# Reshaping a minibinder for a CGGC domain-containing protein

The binder covers a surface where short helical stretches meet several loops, presenting a mixture of nonpolar side chains, polar groups and exposed backbone. This surface belongs to a CGGC domain-containing protein from Eubacteriales, and the binder is a helical minibinder of 77 residues. All structures are computed, and the effect of every sequence change is inferred from those models rather than measured.

Target sequence: MKRIAMLTCLNATAICSSGGCFKAFNNRDKTFEIYKGEDVELCAFFHCNGCGCDYENDEAFHEKLDRIISMNLDSVHKGVCTFPKGNECEVIKKISERLEKSGVKIIKGTHQ

Starting binder sequence: REELIRRLLRYGRIAYPYIEDEAVERFGIGEDLDAKFLELAANDDELVEFFADAIEDYFDEDGARQYRRLVAELRAQ

Here is the predicted structure of the unmutated complex.
């Protein structure tokens, strides 16, 4: 069984319902096509700790990342909202690097 | 009216970082983002579609649909 999560921009949630991300997963559409014919579990839907926040010193946020890593995920899909103007948000990049060090595969995109 | 403006400005502020370069070049939005965005949302169909497309592309259809509804309400006053 594949175990996956989705990572999106916290700021975007003020106007985005995330419905497109969940619809793409439920239909095994777009970047989730790789799971067609496989058992897959969506274990988490999570975000950065917010624009303007101090990522390095946000102790509670890093405890959350520890819990995400402890889920033993195979892959994390990143929503396009984490790439403003086509460039990866710096905090999202740091989160991705930490997840990759734990053995998680990072995939760009959900329903785009 | 004030509540409608506040809701509409939220869409402008959140979408703007995603399309900032083109918003500045095409529409002159740079300084006074809130005021310029409101003026153009009330009067310029090209700007309305530009932001709606960005919201759909980076976020979702429901957000773009609600944004368009708020613009229509603003113009009806």
């Amino acid at each position: 069984m594949k175990r996956i999560a989705m990572l999106t921009c916290l700021n975007a949630t003020a106007i985005c319902s995330s419905g497109g991300c969940f619809k793409a997963f439920n239909n095994r559409d777009k970047t989730f096509e790789i799971y067609k014919g496989e058992d897959v579990e969506l274990c988490a839907f999570f975000h950065c700790n917010g624009c303007g926040c101090d990522y390095e010193n946000d102790e509670a946020f890093h405890e959350k990342l520890d819990r995400i890593i402890s889920m033993n995920l195979d892959s994390v899909h990143k929503g396009v909202c984490t790439f403003p103007k086509g460039n990866e948000c710096e905090v999202i990049k740091k989160i991705s690097e930490r997840l990759e060090k734990s053995g998680v595969k990072i995939i760009k995109g959900t329903h785009q | 009216r004030e509540e409608l403006i506040r809701r509409l400005l939220r869409y402008g502020r959140i979408a703007y970082p995603y399309i900032e370069d083109e918003a500045v070049e095409r529409f002159g939005i740079g300084e006074d983002l809130d005021a310029k965005f409101l003026e153009l949302a009330a009067n310029d169909d090209e700007l309305v579609e530009f932001f709606a497309d960005a919201i759909e592309d980076y976020f979702d259809e429901d957000g773009a649909r609600q944004y368009r509804r708020l613009v229509a309400e603003l113009r009806a006053q």

Each variant is compared with the parent sequence, meaning the best design so far. Replacements always refer to the binder.

## Y11N, Y18V, F59I and D60T

This variant is classified as strongly affinity-reducing in the prediction. In the parent, Tyr11 rests on target Ile15, while Tyr18 lies against target Cys81 and Pro84 and hydrogen-bonds to the Cys81 backbone. Phe59 covers target Ala12, Ile15, Cys16 and Cys81, and Asp60 touches Cys16 and hydrogen-bonds to Ser17. The variant has no reliable docked position. Removing three aromatic rings probably costs too much nonpolar contact, although their contributions cannot be separated.

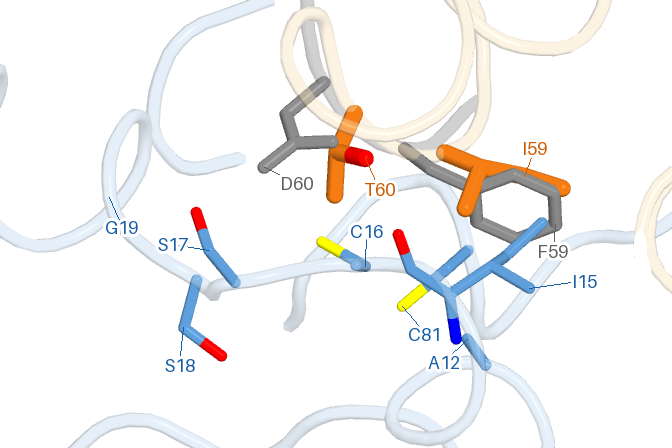
F59I and D60T are overlaid on the parent's pose near target Ala12, Ile15, Cys16 and Ser17, with old side chains gray, new ones orange and target residues blue. Throughout, dashed lines are the polar contacts of just the one model drawn; some don't hold up in repeat predictions, and the text doesn't count them.

## D57H and Y58R

Engineered into the parent sequence, D57H and Y58R are predicted to loosen binding. Both lie in helix 4, where Asp57 hydrogen-bonds through its backbone to target Gln112 and Tyr58 leans on target Val80. The new complex is uncertain. Histidine retains the backbone groups, so exchanging a ring for charged arginine beside valine is the likelier cause.

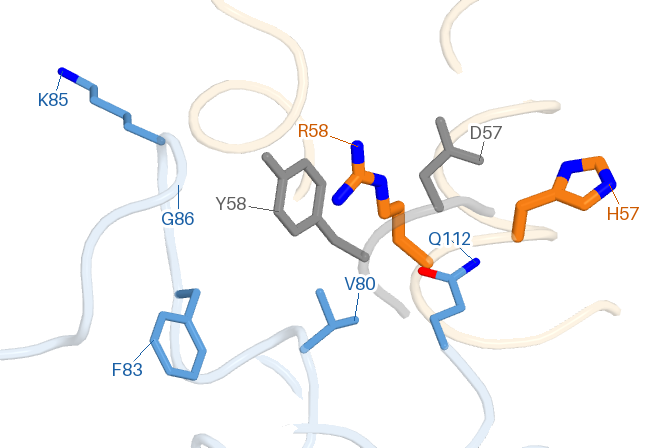
Y58R and D57H are shown with target Val80, Lys85 and Gln112.

## L33E and Y58D

The bottom line on L33E with Y58D is poorer predicted binding. Leu33, in helix 3, has no persistent target contact, while short, charged aspartate is a poor substitute for Tyr58 against target Val80. No dependable binding arrangement emerges. Lost packing is a plausible cause, but Glu33 could also disturb the binder's fold.

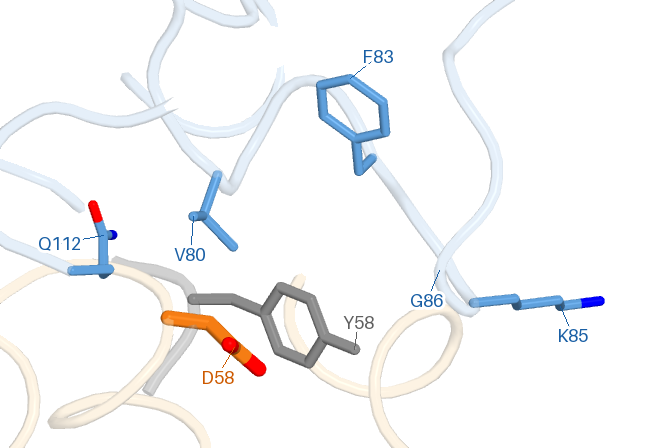
Y58D is shown near target Val80, Phe83 and Lys85.

## Y11R and F59K

Taken as a pair, Y11R and F59K appear to disfavor binding strongly in the model. Both original rings touch target Ile15, and Phe59 covers its nonpolar neighbors too. The variant cannot be placed with confidence, plausibly because this patch offers little compensation for burying positive charges.

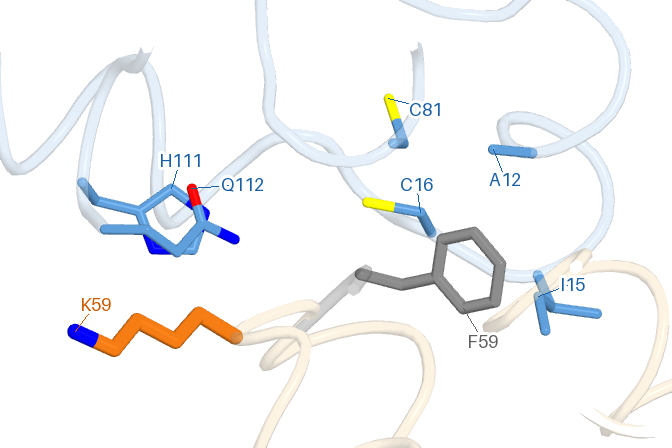
F59K is overlaid on the parent's pose beside target Ala12, Ile15, Cys16 and Cys81.

## I14F and Y58L

Judged against the parent sequence, I14F with Y58L confers diminished predicted binding. Ile14, in helix 1, originally fits against target Ala14 and Ile15, and Tyr58 against Val80. Both replacements are hydrophobic, yet the docking becomes uncertain. Shape may therefore matter: phenylalanine could crowd its site, or leucine could fail to substitute for the flat tyrosine ring.

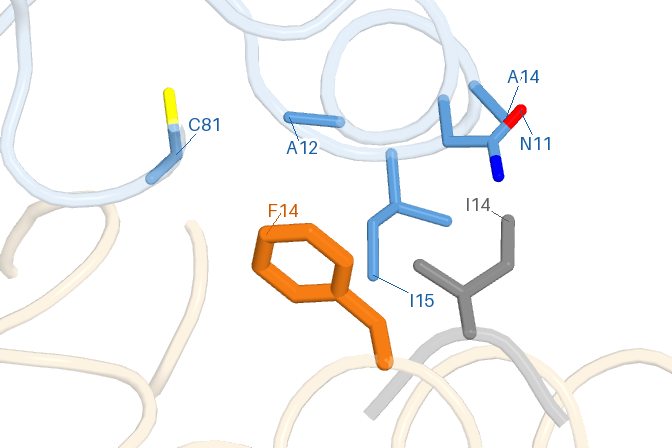
I14F is shown near target Ala12, Ala14 and Ile15.

## I14T and L33F

When I14T and L33F are modeled, the stability of the complex is essentially unaffected. Threonine, β-branched like isoleucine but smaller, keeps the contact with target Ile15 and gives up Ala14. Phe33, like leucine, makes no lasting contact. The packing on Ala14 from this position seems dispensable.

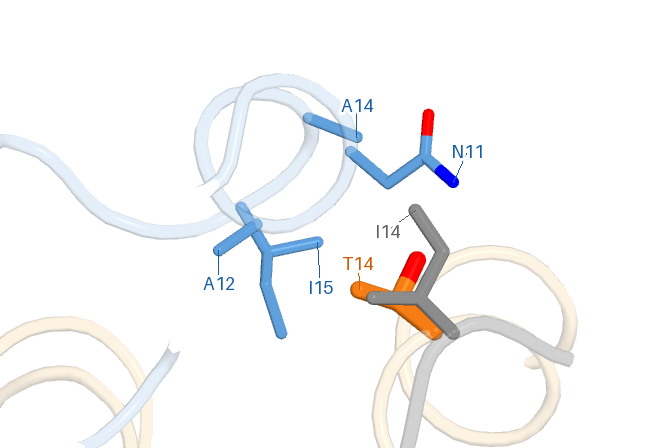
I14T is shown beside target Ala14 and Ile15.

## R10F, Y11R, I14V and I19D

The prediction classifies this combination as strongly affinity-reducing. In the parent, Arg10 grazes target Ala14, Tyr11 and Ile14 pack on Ile15, and the loop residue Ile19 brushes Lys85. No trustworthy complex remains. Arginine again replaces Tyr11, suggesting that charge suits this nonpolar contact poorly, but the other replacements may contribute.

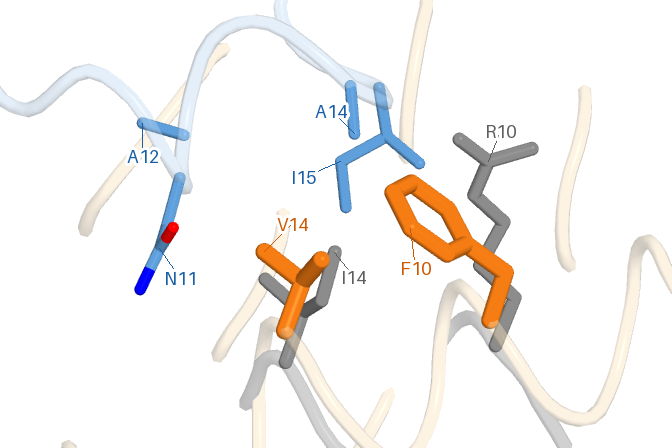
I14V and R10F are shown near target Ala14 and Ile15.

## I14T and E39R

Introduced into the parent sequence, I14T and E39R tighten predicted binding, and both are carried forward. Thr14 again touches only target Ile15, while binder Arg10 now settles against target Ala14. Position 39, in helix 3, has no steady contact before or after. Since I14T with L33F was neutral, the charge reversal may help indirectly, although neither replacement is tested alone.

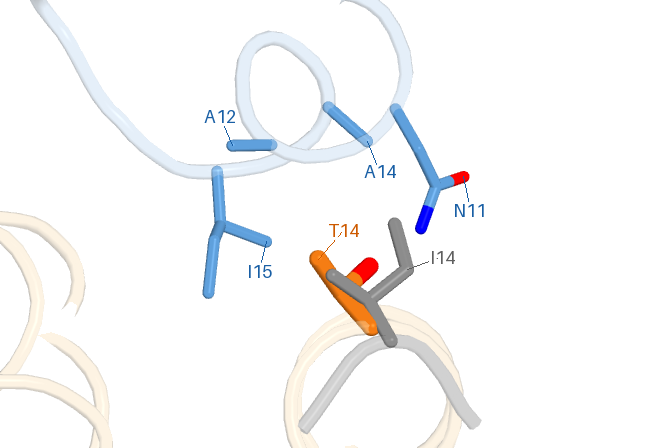
I14T is shown with target Asn11, Ala12, Ala14 and Ile15.

## R10I and Y11W

For R10I with Y11W, the net result is unchanged predicted binding, and the parent stays. Trp11 preserves the packing on target Ile15, whereas Ile10 only skims Ala14 and Ile15, which Arg10 packed against. Binder Ile55 also loses contact with Ile15, and Asp60 loses its hydrogen bond to the target's Ser17 backbone. Position 11 appears to accept another aromatic ring.

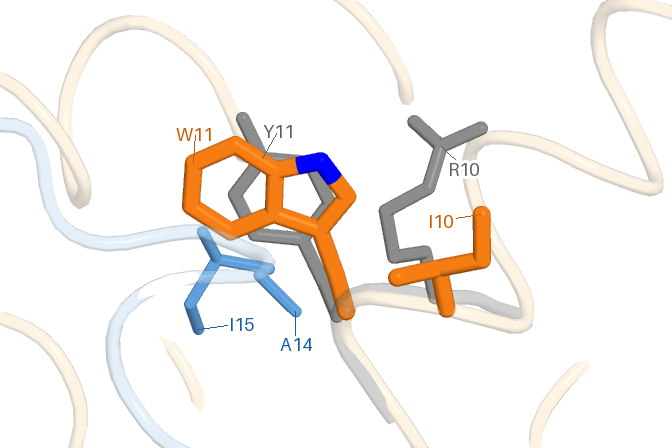
R10I and Y11W are shown beside target Ala14 and Ile15.

## Y18G and D21Y

Together, Y18G and D21Y appear to disfavor modeled binding severely. Tyr18 packs on target Cys81 and Pro84 and hydrogen-bonds to the backbones of Cys81 and Lys85, while Asp21 forms a salt bridge with Lys85. Glycine removes the ring, tyrosine removes the charge, and the binder's placement becomes unreliable. Either loss could release this part of the interface.

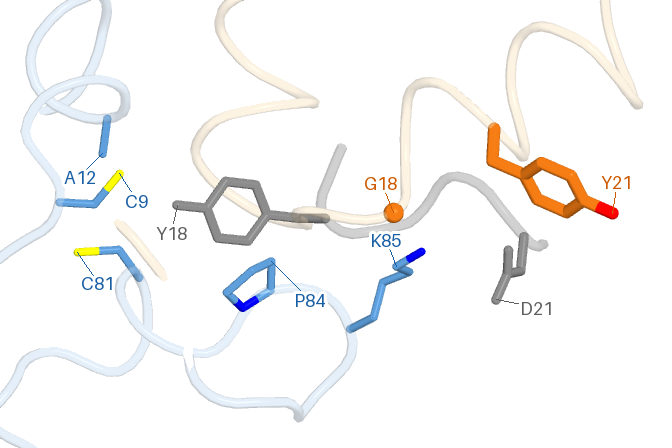
Y18G and D21Y are overlaid on the parent's pose near target Cys81, Pro84 and Lys85.

## R6E, T14I, Y16L and R39E

Relative to the parent sequence, this set confers weaker predicted binding. Ile14 regains target Ala14, but binder Arg10 loses it, and Ile55 leaves target Ile15. Positions 6, 16 and 39 make no sustained contact in either form. The decline is consistent with undoing I14T and E39R, though R6E and Y16L may share responsibility.

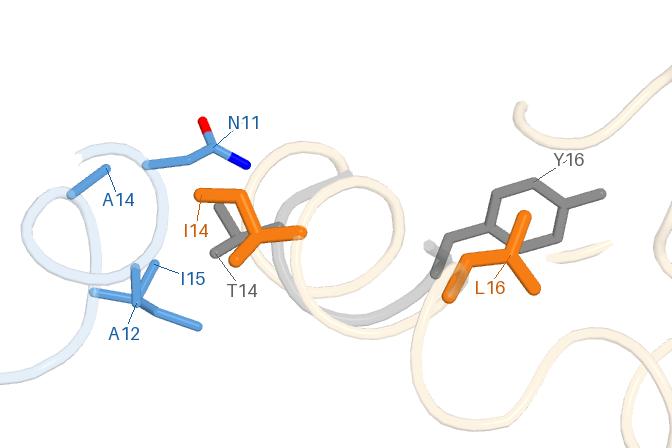
T14I and Y16L are shown with target Ala14 and Ile15.

## R10Q, I19M, E20H and D60K

With these replacements modeled, the complex is destabilized. Gln10 retains only glancing contact with target Ala14 and Ile15, and His20 forfeits the salt bridge from Glu20 to target Lys85. Lys60 trades target Cys16 and Ser17 for packing on His111, to which binder Phe59 loses its backbone hydrogen bond. Met19 gains a backbone hydrogen bond to Lys85, apparently too little to compensate.

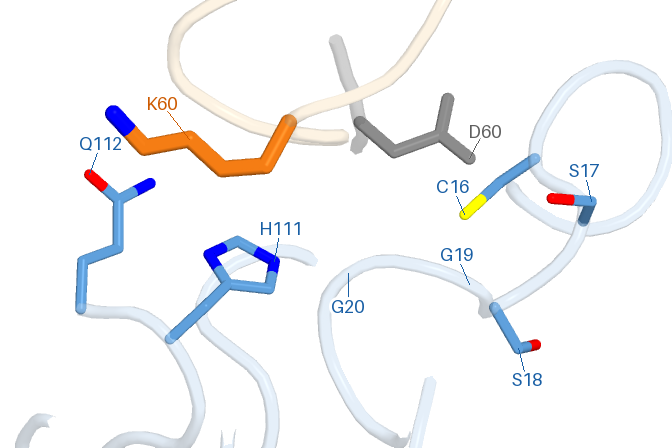
D60K is shown near target Cys16, Ser17 and His111.

## R10F, T14F, F59N and D60F

This variant falls in the strongly affinity-reducing class by prediction. Rings replace Arg10 and Thr14 beside target Ile15, and Asp60 beside Ser17, while polar asparagine replaces Phe59 on the nonpolar patch. No convincing pose results. Losing Phe59 is a recurring suspect, so the result says little about a ring at position 60.

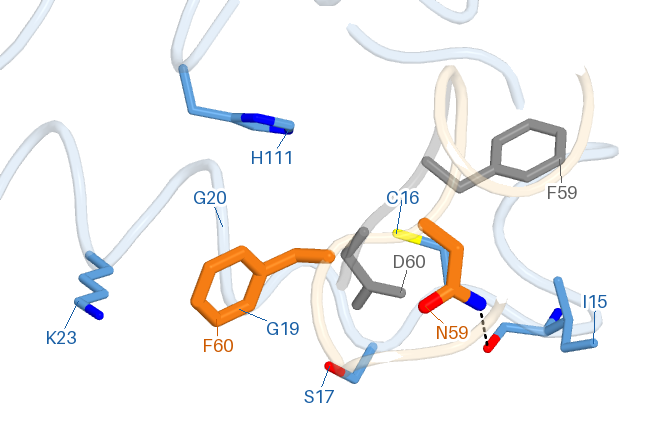
D60F and F59N are shown near target Ile15, Cys16, Ser17 and His111.

## Y18W and F59S

Built into the parent sequence, Y18W and F59S are expected to loosen binding greatly. Tryptophan is bulkier than Tyr18 and lacks its hydroxyl, which may spoil the fit at target Cys81 and Pro84. Serine is too small to cover Ala12, Ile15 and Cys16 as Phe59 does. The docking is uncertain, and F59S alone might account for that.

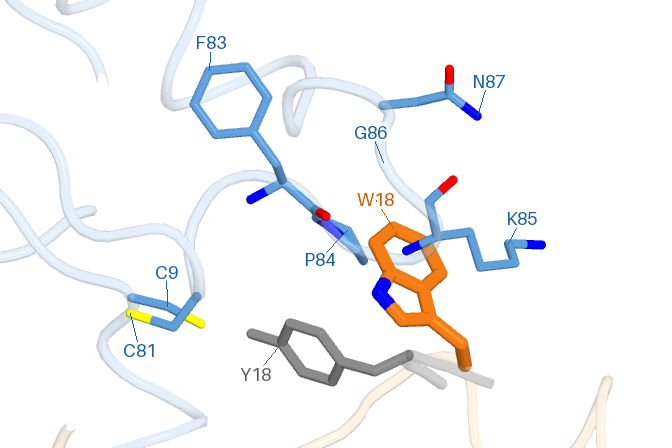
Y18W is overlaid on the parent's pose beside target Cys81, Pro84 and Lys85.

## I19P and D21P

The upshot of I19P with D21P is much poorer predicted binding. Ile19 only brushes target Lys85, but Asp21, in helix 2, supplies a salt bridge to it. The model finds no secure placement. Besides removing that charge, the prolines restrict the backbone and could distort the turn that follows Tyr18.

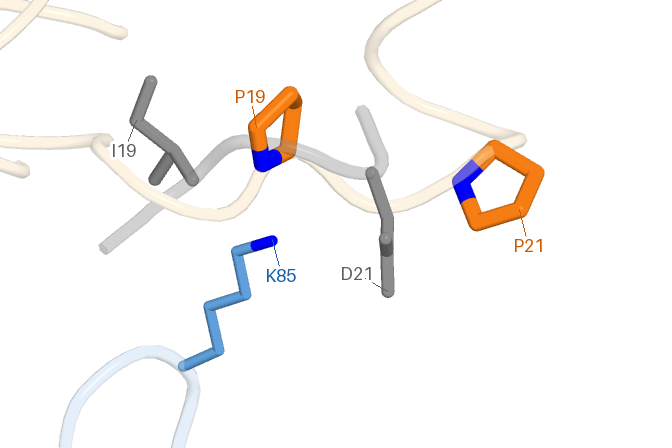
D21P and I19P are shown near target Lys85.

## D60W and G63A

Considered jointly, D60W and G63A appear to favor binding in the model, and both join the parent sequence. Trp60 gives up aspartate's contacts with target Cys16 and Ser17 and lies against Gly19, Gly20 and His111. Glycines leave backbone exposed, which plausibly suits a broad ring. Binder Asp62 takes over hydrogen bonding to Ser17. Ala63 packs on target Ile15, which Gly63 scarcely reached, and may also stabilize helix 5, while Arg10 loses its Ile15 contact.

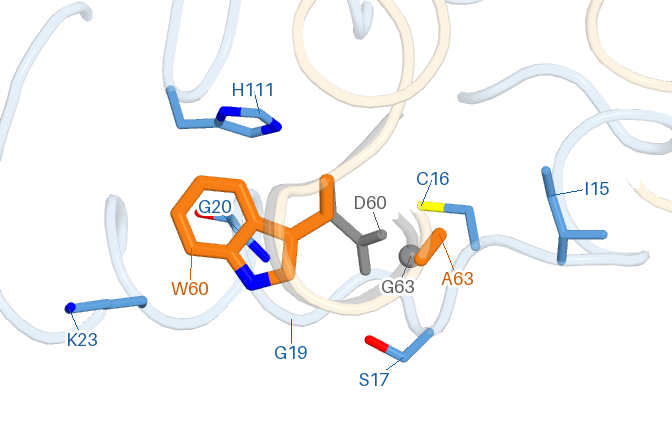
D60W and G63A are shown with target Ile15, Ser17, Gly19, Gly20 and His111.

## Y16R, L33F, L47F and E61H

Compared with the parent sequence, this combination confers improved predicted binding and is retained. None of these positions touches the target steadily, before or after. Elsewhere, Tyr58 gains a hydrogen bond to the target's Lys85 backbone, and Glu20 exchanges its Lys85 salt bridge for packing. Tyr18 loses its backbone hydrogen bond to Lys85, and Ile55 leaves target Ile15. These mixed shifts do not explain the gain, which may arise within the binder's fold.

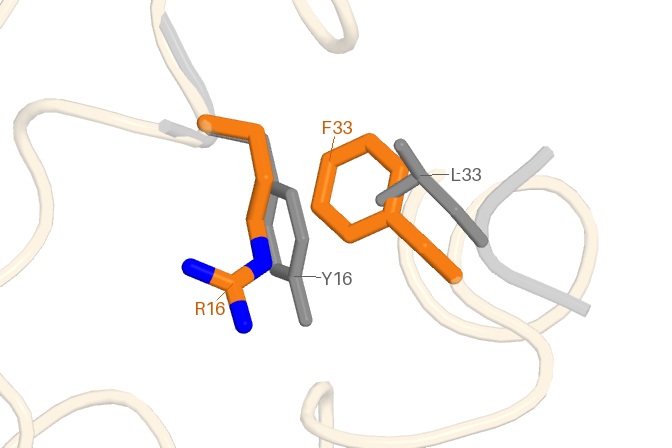
Y16R and L33F are shown, with no target residue near enough to appear.

## The final design

The best design carries I14T, Y16R, L33F, E39R, L47F, D60W, E61H and G63A. Its interface is confidently modeled, and its predicted binding is far better than at the start.

Final binder sequence: REELIRRLLRYGRTARPYIEDEAVERFGIGEDFDAKFLRLAANDDEFVEFFADAIEDYFWHDAARQYRRLVAELRAQ

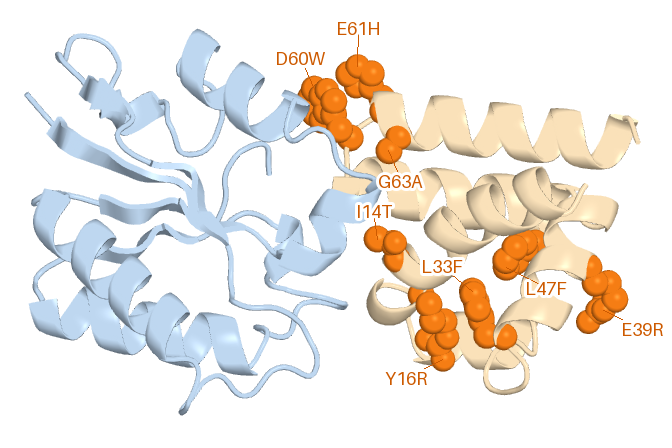
The final complex has the target in pale blue and the binder in pale orange, with side chains that differ from the start as orange spheres.

## What this target wants from a binder

The predictions favor aromatic coverage of the target's nonpolar surface: binder Phe59 on Ala12, Ile15 and Cys16, Tyr18 on Cys81 and Pro84, and Tyr58 on Val80. These tyrosines also hydrogen-bond to the target backbone. Beside target Ile15, the models accept tyrosine or tryptophan at position 11 and compact threonine at 14. They favor Trp60 over target Gly19, Gly20 and His111, in combination with Ala63.

The polar contacts to preserve run from binder Asp21 to target Lys85, from Asp62 to Ser17, and from the Asp57 backbone to Gln112.

The predictions disfavor variants that replace the rings at 11, 18, 58 or 59 with smaller or charged side chains, place phenylalanine at 14, remove the charge at 21, or put prolines at 19 and 21. Because every variant combines replacements, each preference for a single position remains an inference.